# A nanobody against a MazG domain

The target, a MazG nucleotide pyrophosphohydrolase domain-containing protein from Eubacteriales, had this sequence: MEIRELVQKAHTNAREKGFWQDYDRALDLQNENNAIATRLMLIVSELSEALEALRKDDLDNFQEELADTAIRLADLSGGLGIDLEIEIIKKMEKNQNRPYKHGKQF

The binder, a nanobody (VHH), started as: QVQLQESGGGLVQPGGSLRLSCAASGSISSFNEVGWYRQPPGKQREWVATILSYGMLYYADSVKGRFAISRDNAKNTVYLQMNDLKPEDTAVYYCNARRIGSSSWGQGTQVTVSS

Predicted structure:
């Protein structure tokens, strides 16, 4: 599955299930940034659930939470009109050309 | 802010067609998305259709198969082709152009579907 296909499928499903109504209404009030911030925090929530699954040695749930994270990120990218695939390609090229550890311990 | 102006509204009989235009004062391709919204008489504004900067299209269930959104970057214009119009399509139609942290609304164009 290509990244653009993931983005399209994730966002289409989210719109069909009504998960973007808050964003659409926020445009009327010129406060759509709150709806974006909520989605960012829901992505963080999935990562927190993955951390808890790792702490409980629940590897099935850990894998599921990583998938949920990717789907939420893809959905957000689609809803904001971000071409996530091209942004990933650009960043991967930069990473291949950076020097060893890019001058950092981590 | 980019200024948006809708046009192409009017009075049409049920089953008829109209093409709305949303012309931008600047480059329309600089926005991540452009959407059409409508406000029926006495009701809240509702989403109709969206076109993303890389060409992906989304439609509300109530208009799928009847409406088509498109973009002409050379003319800085987004269109809404409305076919098989019904009385419930009567509304003021607005376009909205958006990028992260910024959005603009047009002034609206009236569409009235009546026999």
């Amino acid at each position: 599955m290509e990244i653009r296909e993931l983005v399209q499928k994730a966002h289409t499903n989210a719109r069909e299930k009504g998960f973007w109504q808050d964003y659409d209404r926020a445009l009327d009030l010129q406060n759509e940034n709150n709806a974006i911030a909520t989605r960012l925090m829901l992505i963080v929530s999935e990562l927190s659930e993955a951390l808890e699954a790792l702490r409980k040695d629940d590897l099935d749930n850990f894998q599921e939470e990583l998938a949920d994270t990717a789907i939420r990120l893809a959905d957000l990218s689609g809803g904001l009109g971000i071409d996530l695939e091209i942004e990933i390609i650009k960043k991967m090229e930069k990473n291949q050309n950076r020097p060893y550890k890019h001058g950092k311990q981590f | 802010q980019v200024q948006l102006q809708e046009s192409g509204g009017g009075l049409v009989q049920p089953g008829g067609s109209l093409r709305l235009s949303c012309a931008a004062s600047g480059s329309i391709s600089s926005f991540n998305e452009v959407g059409w919204y409508r406000q029926p008489p006495g009701k809240q504004r509702e989403w109709v259709a969206t076109i993303l900067s890389y060409g992906m299209l989304y439609y509300a269930d109530s208009v799928k198969g009847r409406f088509a959104i498109s973009r002409d970057n050379a003319k800085n214009t987004v269109y809404l082709q409305m076919n098989d119009l019904k009385p419930e399509d009567t509304a003021v139609y607005y376009c909205n152009a958006r990028r992260i942290g910024s959005s603009s609304w047009g002034q609206g164009t009236q569409v009235t579907v009546s026999s």

The site comprised helical stretches of the target around Arg4 to Glu16 and Tyr23 to Ile36, plus a helix end and loop from Gly78 to Asp83. Numbering runs sequentially along each chain, without an antibody scheme. All structures and changes in binding described here were predicted, and none was measured. Each round mutated the best design so far, called the baseline. The starting design had no reliably modelled position on the target.

## CDR2 and the neighboring loops

Round 1 changed serine 53 to phenylalanine and tyrosine 58 to arginine, both in the binder's CDR2, and predicted binding was reduced. Neither version docked convincingly, so no contacts could explain the difference.

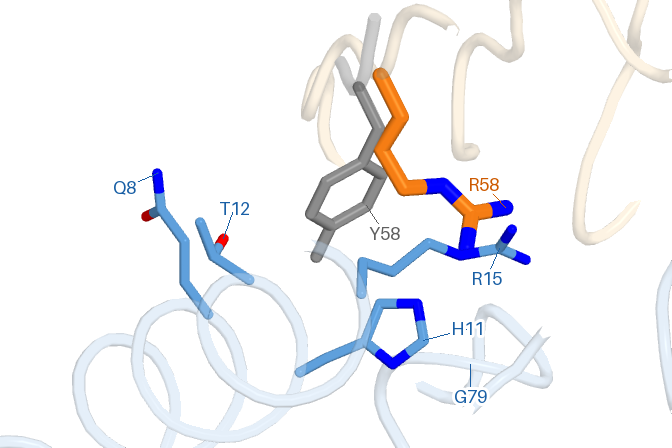
Tyrosine 58 to arginine near target Gln8, His11, Thr12 and Arg15, with the old side chain gray, the new one orange and the target blue, as in all close-ups. Here and below, any dashes link polar atoms that lie close in one sampled model; a bond that most other predictions lack is treated as absent in the text.

In round 2, tyrosine 54 to methionine in CDR2 was predicted to be highly advantageous. The binder now settled into a defined position, although Met54 only grazed target Ile82, too little contact to explain the gain. This design became the baseline.

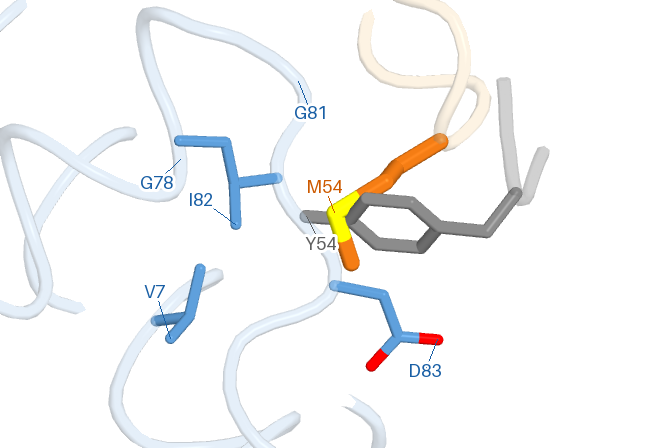
Tyrosine 54 to methionine near target Gly81, Ile82 and Asp83.

Round 3 paired leucine 52 to tyrosine in CDR2 with arginine 98 to alanine in CDR3, which the calculation strongly disfavored. The complex lost its defined arrangement. Leu52 had only brushed the target, whereas Arg98 had hydrogen-bonded to the backbone of target Tyr23 and Ala26 and formed a salt bridge with target Glu32. Alanine could do neither, though an oversized Tyr52 may also have contributed.

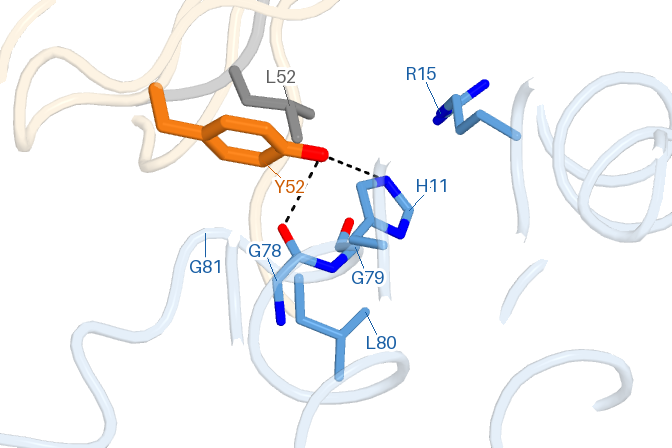
Leucine 52 to tyrosine near target His11, Arg15, Gly78 and Gly79.

Round 4 combined asparagine 32 to glutamine in CDR1 with tyrosine 58 to isoleucine, and predicted binding was greatly reduced. Asn32 had rested on target Leu80 and hydrogen-bonded to its backbone. Tyr58 had lain against target His11 and Arg15 and hydrogen-bonded to target Thr12. With both replaced, no dependable docking remained.

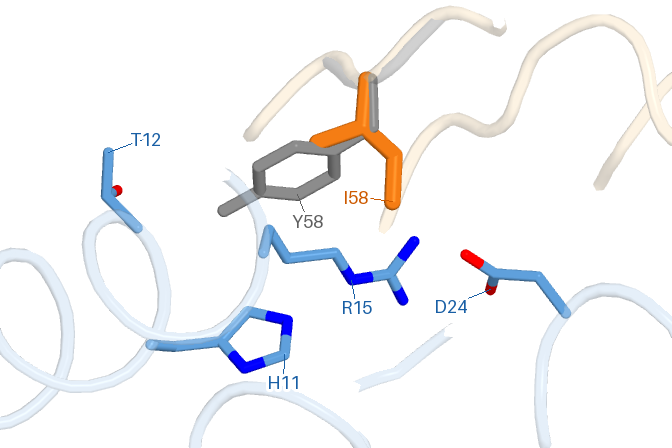
Tyrosine 58 to isoleucine, overlaid on the earlier pose, near target His11, Thr12 and Arg15.

Round 5 tested tyrosine 58 to isoleucine alone, which was expected to reduce affinity sharply. The docking was again lost. Isoleucine is hydrophobic but branched, suggesting that the target's histidine and arginine, both planar groups, preferred a flat partner.

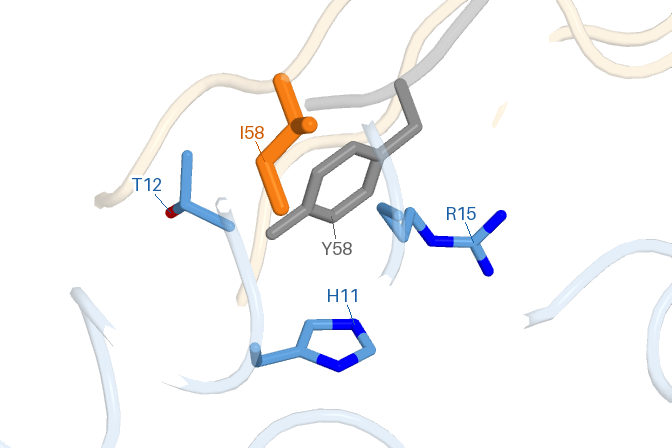
Tyrosine 58 to isoleucine beside target His11, Thr12 and Arg15.

Asparagine 32 to glutamine by itself, in round 6, was predicted to be severely damaging. It too left the binder without a clear position. Glutamine kept the amide but added a methylene, perhaps overshooting the backbone of target Leu80.

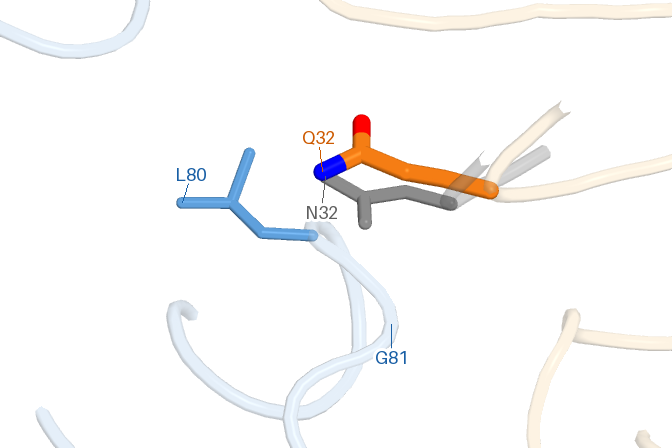
Asparagine 32 to glutamine beside target Leu80 and Gly81.

## Position 58 and CDR3

Round 7 introduced tyrosine 58 to phenylalanine and arginine 98 to asparagine, and the calculation strongly disfavored the pair. No reliable complex emerged. One mutation removed the hydroxyl near target Thr12 and the other the charge that met target Glu32, so this round could not apportion the loss.

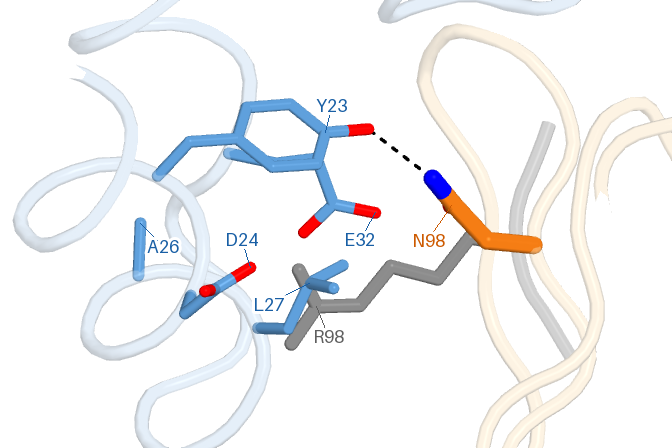
Arginine 98 to asparagine near target Tyr23, Ala26 and Glu32.

In round 8, glycine 101 to asparagine and serine 102 to isoleucine left predicted binding essentially unchanged. Both CDR3 residues had barely reached target Leu29. Asn101 made a hydrogen bond to target Asn33, while Ile102 remained peripheral. An exposed hydrogen bond may simply replace one to water, for little net gain. The pair was not kept.

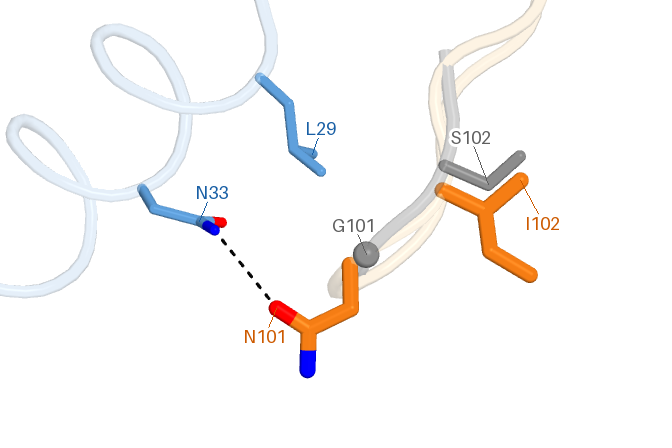
Glycine 101 to asparagine and serine 102 to isoleucine near target Leu29 and Asn33.

Round 9, tyrosine 58 to serine, greatly reduced predicted binding. The binder no longer docked reliably. Serine retained a hydroxyl but was presumably too short to reach target Thr12, and it had no ring to cover target His11 and Arg15.

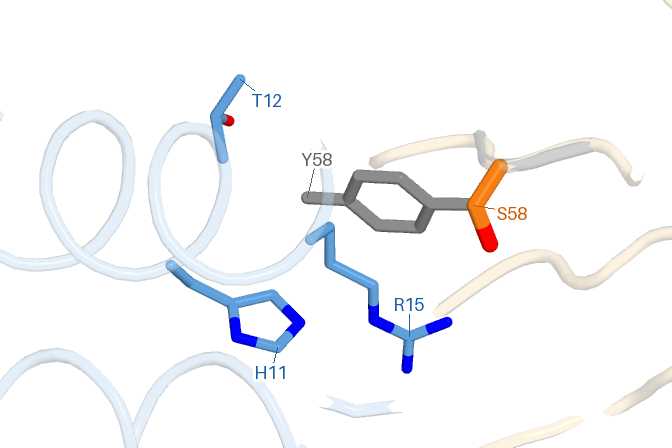
Tyrosine 58 to serine, overlaid on the earlier pose, near target His11, Thr12 and Arg15.

Round 10 brought tyrosine 58 to histidine together with isoleucine 100 to phenylalanine in CDR3, a combination predicted to be damaging. The smaller ring of His58 still lay against target His11 and Arg15, but without the bond to Thr12. Phe100 lost isoleucine's light touch on target Leu80. Hydrogen bonds from binder Asn32 to target Leu80 and from binder Ser103 to target Glu32 also disappeared. Either mutation could have been responsible.

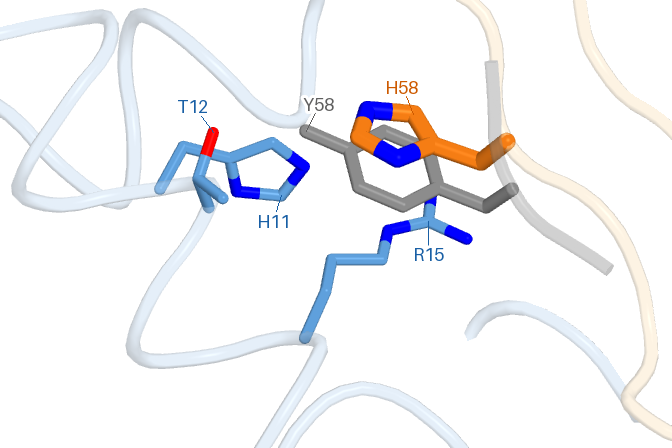
Tyrosine 58 to histidine beside target His11, Thr12 and Arg15.

In round 11, tyrosine 58 to glutamine with serine 102 to threonine was expected to reduce affinity substantially. The binder's placement became uncertain. Since Ser102 had hardly touched target Leu29, removal of the ring was the likelier cause.

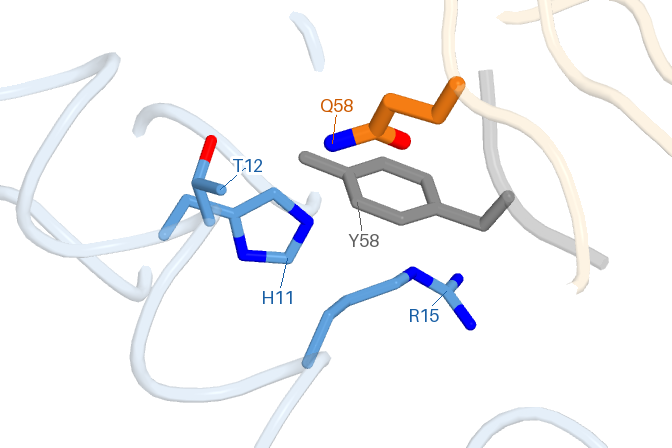
Tyrosine 58 to glutamine beside target His11, Thr12 and Arg15.

Round 12 changed methionine 56 to aspartate in CDR2 and arginine 98 to aspartate, and predicted binding was much reduced. No credible docking survived. Met56 had rested on target Gln8 and His11, where a short charged group would plausibly be costly to bury. Asp98 put a negative charge where arginine had paired with target Glu32.

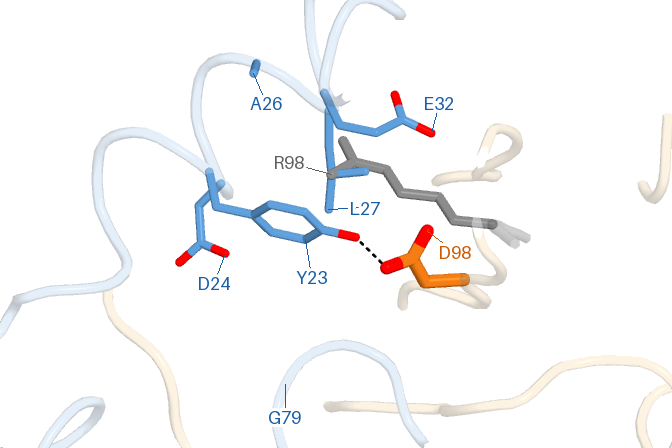
Arginine 98 to aspartate near target Tyr23, Asp24, Ala26 and Glu32.

Round 13 isolated arginine 98 to asparagine, which was strongly disfavored by the calculation. The defined complex vanished, so this mutation alone could account for round 7. Asparagine was probably too short to reach the backbone of target Tyr23 and Ala26, and it could not form the salt bridge.

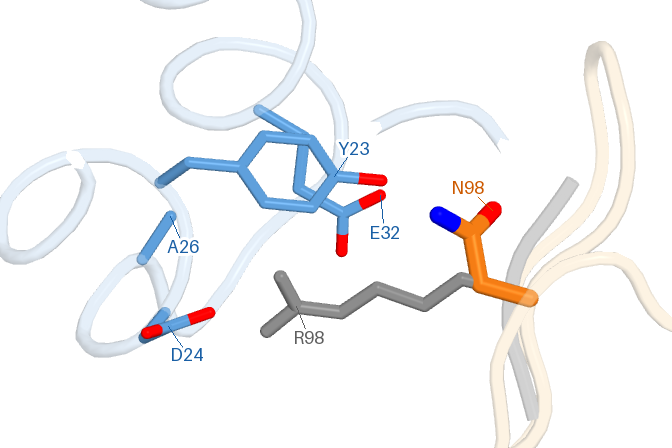
Arginine 98 to asparagine, overlaid on the earlier pose, near target Tyr23, Ala26 and Glu32.

## CDR1 and CDR2 across the site

In round 14, glutamate 33 to glutamine in CDR1 with tyrosine 58 to phenylalanine improved predicted binding. Binder Glu33 had hydrogen-bonded to target Tyr23 but sat close to the like charge of target Asp24. Gln33 lost that bond, stayed against Tyr23 and probably relieved the repulsion. Phe58 kept its contact with target His11 and Arg15 without bonding to Thr12, suggesting that the ring mattered more than the hydroxyl. Binder Met56 slipped off target His11. Both mutations entered the baseline, their separate contributions unknown.

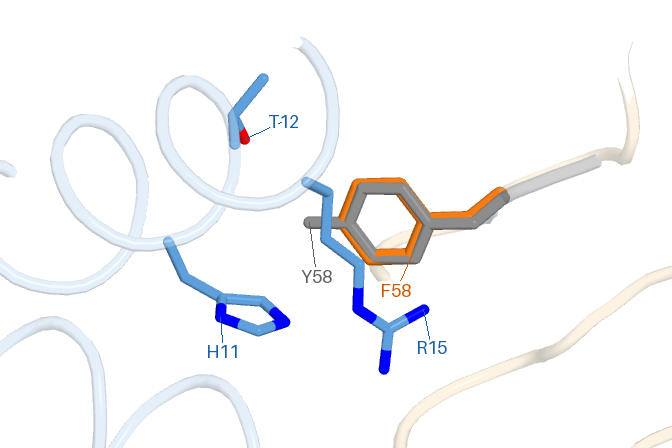
Tyrosine 58 to phenylalanine beside target His11, Thr12 and Arg15.

Round 15 made methionine 54 to tyrosine and leucine 57 to threonine, both in CDR2, and the pair was predicted to be advantageous. The binder shifted on the target. Met54 had been lying on target Gly81, whereas Tyr54 covered target Ile82 and Asp83 and hydrogen-bonded to the Ile82 backbone. Leu57 had made no lasting contact, but the backbone of Thr57 bonded to target Gln8.

Elsewhere, binder Gln33 left target Tyr23 to bond with the Gly79 backbone, and binder Asn32 let go of target Leu80. In the framework, Tyr37 bonded to target Asp24 and Trp47 met target Arg15. Both mutations were carried forward. Tyr54 was the residue removed in round 2, so its value apparently depended on the surrounding sequence and the binder's orientation.

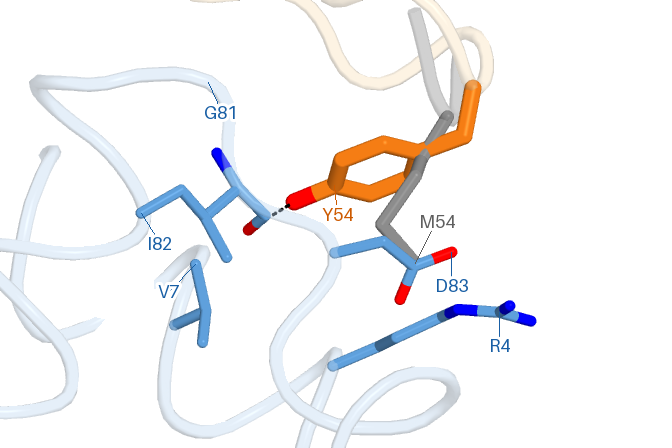
Methionine 54 to tyrosine, with the old binder overlaid on the new pose, near target Gly81, Ile82 and Asp83.

Round 16, tyrosine 54 to glycine with serine 102 to asparagine, was expected to reduce affinity greatly. Gly54 barely reached target Asp83, giving up the packing and hydrogen bond at Ile82. Asn102 gained only a glancing contact with target Glu32. The uncovered target loop was the more plausible cause.

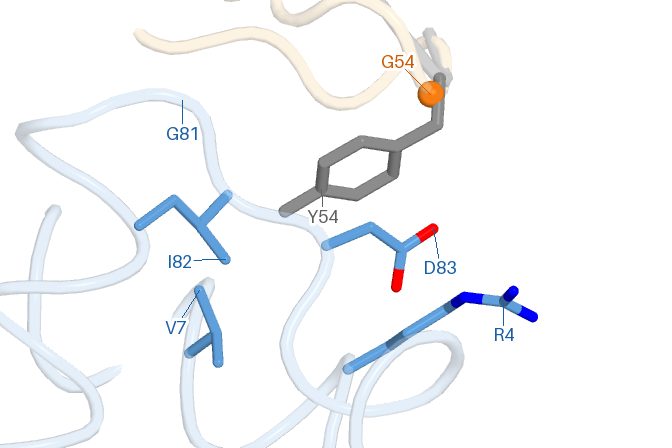
Tyrosine 54 to glycine near target Gly81, Ile82 and Asp83.

In round 17, phenylalanine 58 to leucine with glycine 101 to asparagine was predicted to be very damaging. Phe58 had by now been resting on target Gln8, His11 and Thr12, while Leu58 met only Arg15. Binder Tyr54 lost its hydrogen bond, and binder Met56 left target Arg4 and Val7. Position 101 stayed marginal, brushing target Leu29 instead of Glu32. The pattern suggested that the ring helped seat all of CDR2.

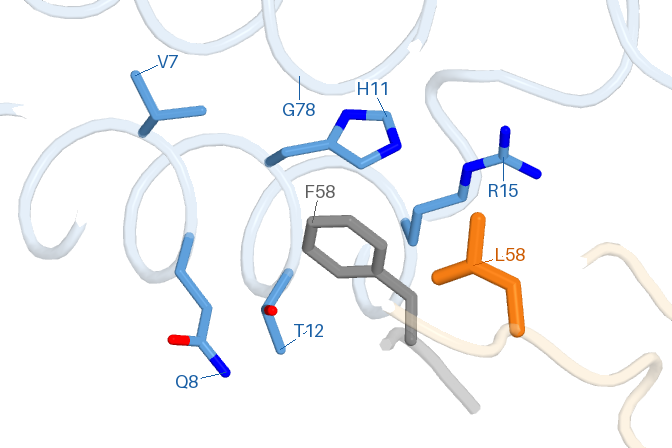
Phenylalanine 58 to leucine beside target Gln8, His11, Thr12 and Arg15.

## The base of CDR3

Round 18 changed asparagine 96 to glutamate, and predicted binding was reduced. Asn96 had lightly touched target Leu27, whereas Glu96 sat near target Glu32 and was probably repelled by it. The binder shifted, breaking the bonds from its Gln33 to target Gly79 and from its Tyr37 to the target's Asp24 side chain. New contacts with target Leu80, Leu27 and the Asp24 backbone apparently did not compensate.

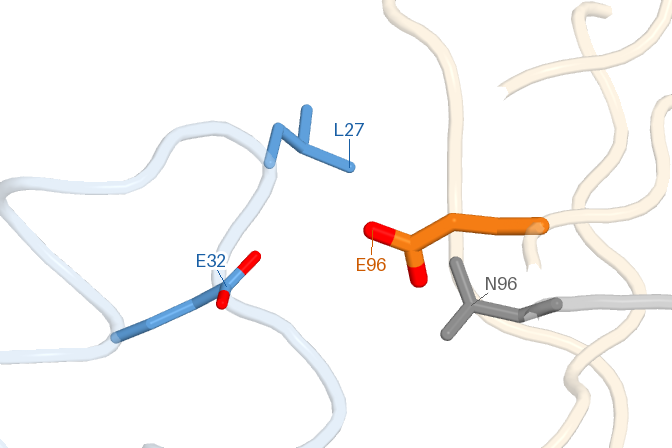
Asparagine 96 to glutamate near target Leu27 and Glu32.

In round 19, arginine 98 to glutamine was favored by the calculation. In this baseline Arg98 no longer formed a salt bridge with target Glu32, instead hydrogen-bonding to target Tyr23 and packing against Tyr23 and Leu27. Gln98 preserved all of this, suggesting that reach and hydrogen bonding now sufficed without charge. The backbone of binder Ser103 gained a bond to target Glu32, while binder Tyr37 lost its bond to target Asp24. The mutation was kept.

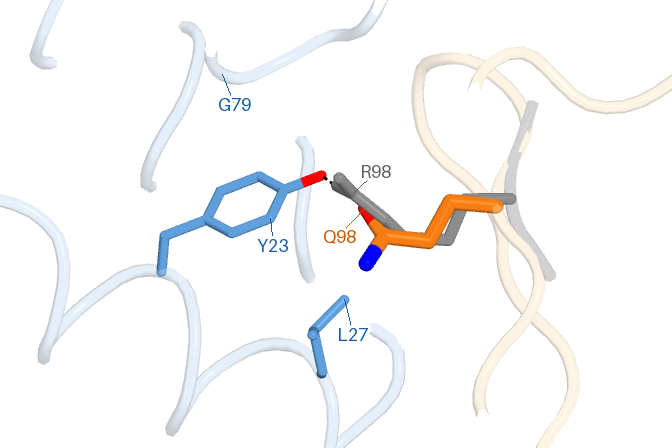
Arginine 98 to glutamine beside target Tyr23 and Leu27.

## The assembled interface

The round 19 design was the best overall, with a confidently modelled interface and predicted binding far better than at the start. It carried glutamate 33 to glutamine, leucine 57 to threonine, tyrosine 58 to phenylalanine and arginine 98 to glutamine, with position 54 back at tyrosine.

Its sequence was: QVQLQESGGGLVQPGGSLRLSCAASGSISSFNQVGWYRQPPGKQREWVATILSYGMTFYADSVKGRFAISRDNAKNTVYLQMNDLKPEDTAVYYCNAQRIGSSSWGQGTQVTVSS

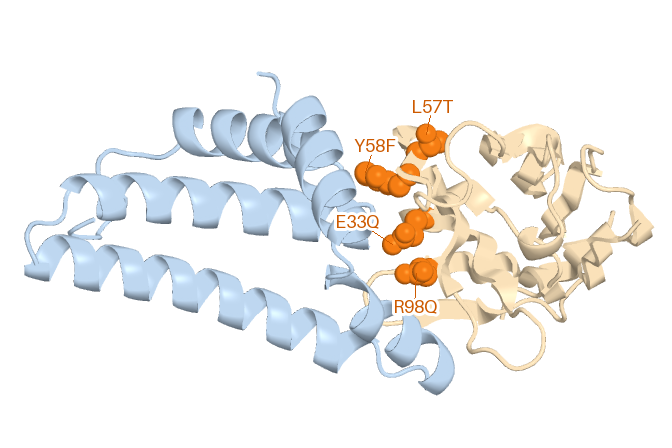
The final complex, with the target pale blue, the binder pale orange and side chains that differ from the start as orange spheres.

Along the target's first helix, the predictions favored a flat aromatic ring at binder position 58, supported by Met56 and a backbone hydrogen bond from Thr57. In the final orientation they favored Tyr54 against target Ile82 and Asp83, neutral Gln33 bonding to the target's Gly79 backbone, and a polar side chain at 98 long enough to reach target Tyr23 and Leu27. The framework contributed too, with Tyr37 and Trp105 on target Leu27 and salt bridges from Arg45 and Lys64 to target Asp28 and Glu16.

The predictions disfavored designs with a nonaromatic residue at 58, a short one at 98, glycine at 54, glutamine at 32 or added negative charge near target Glu32. Several of these preferences rested on paired mutations, and those at 54 and 98 appeared to depend on how the binder sat on the target.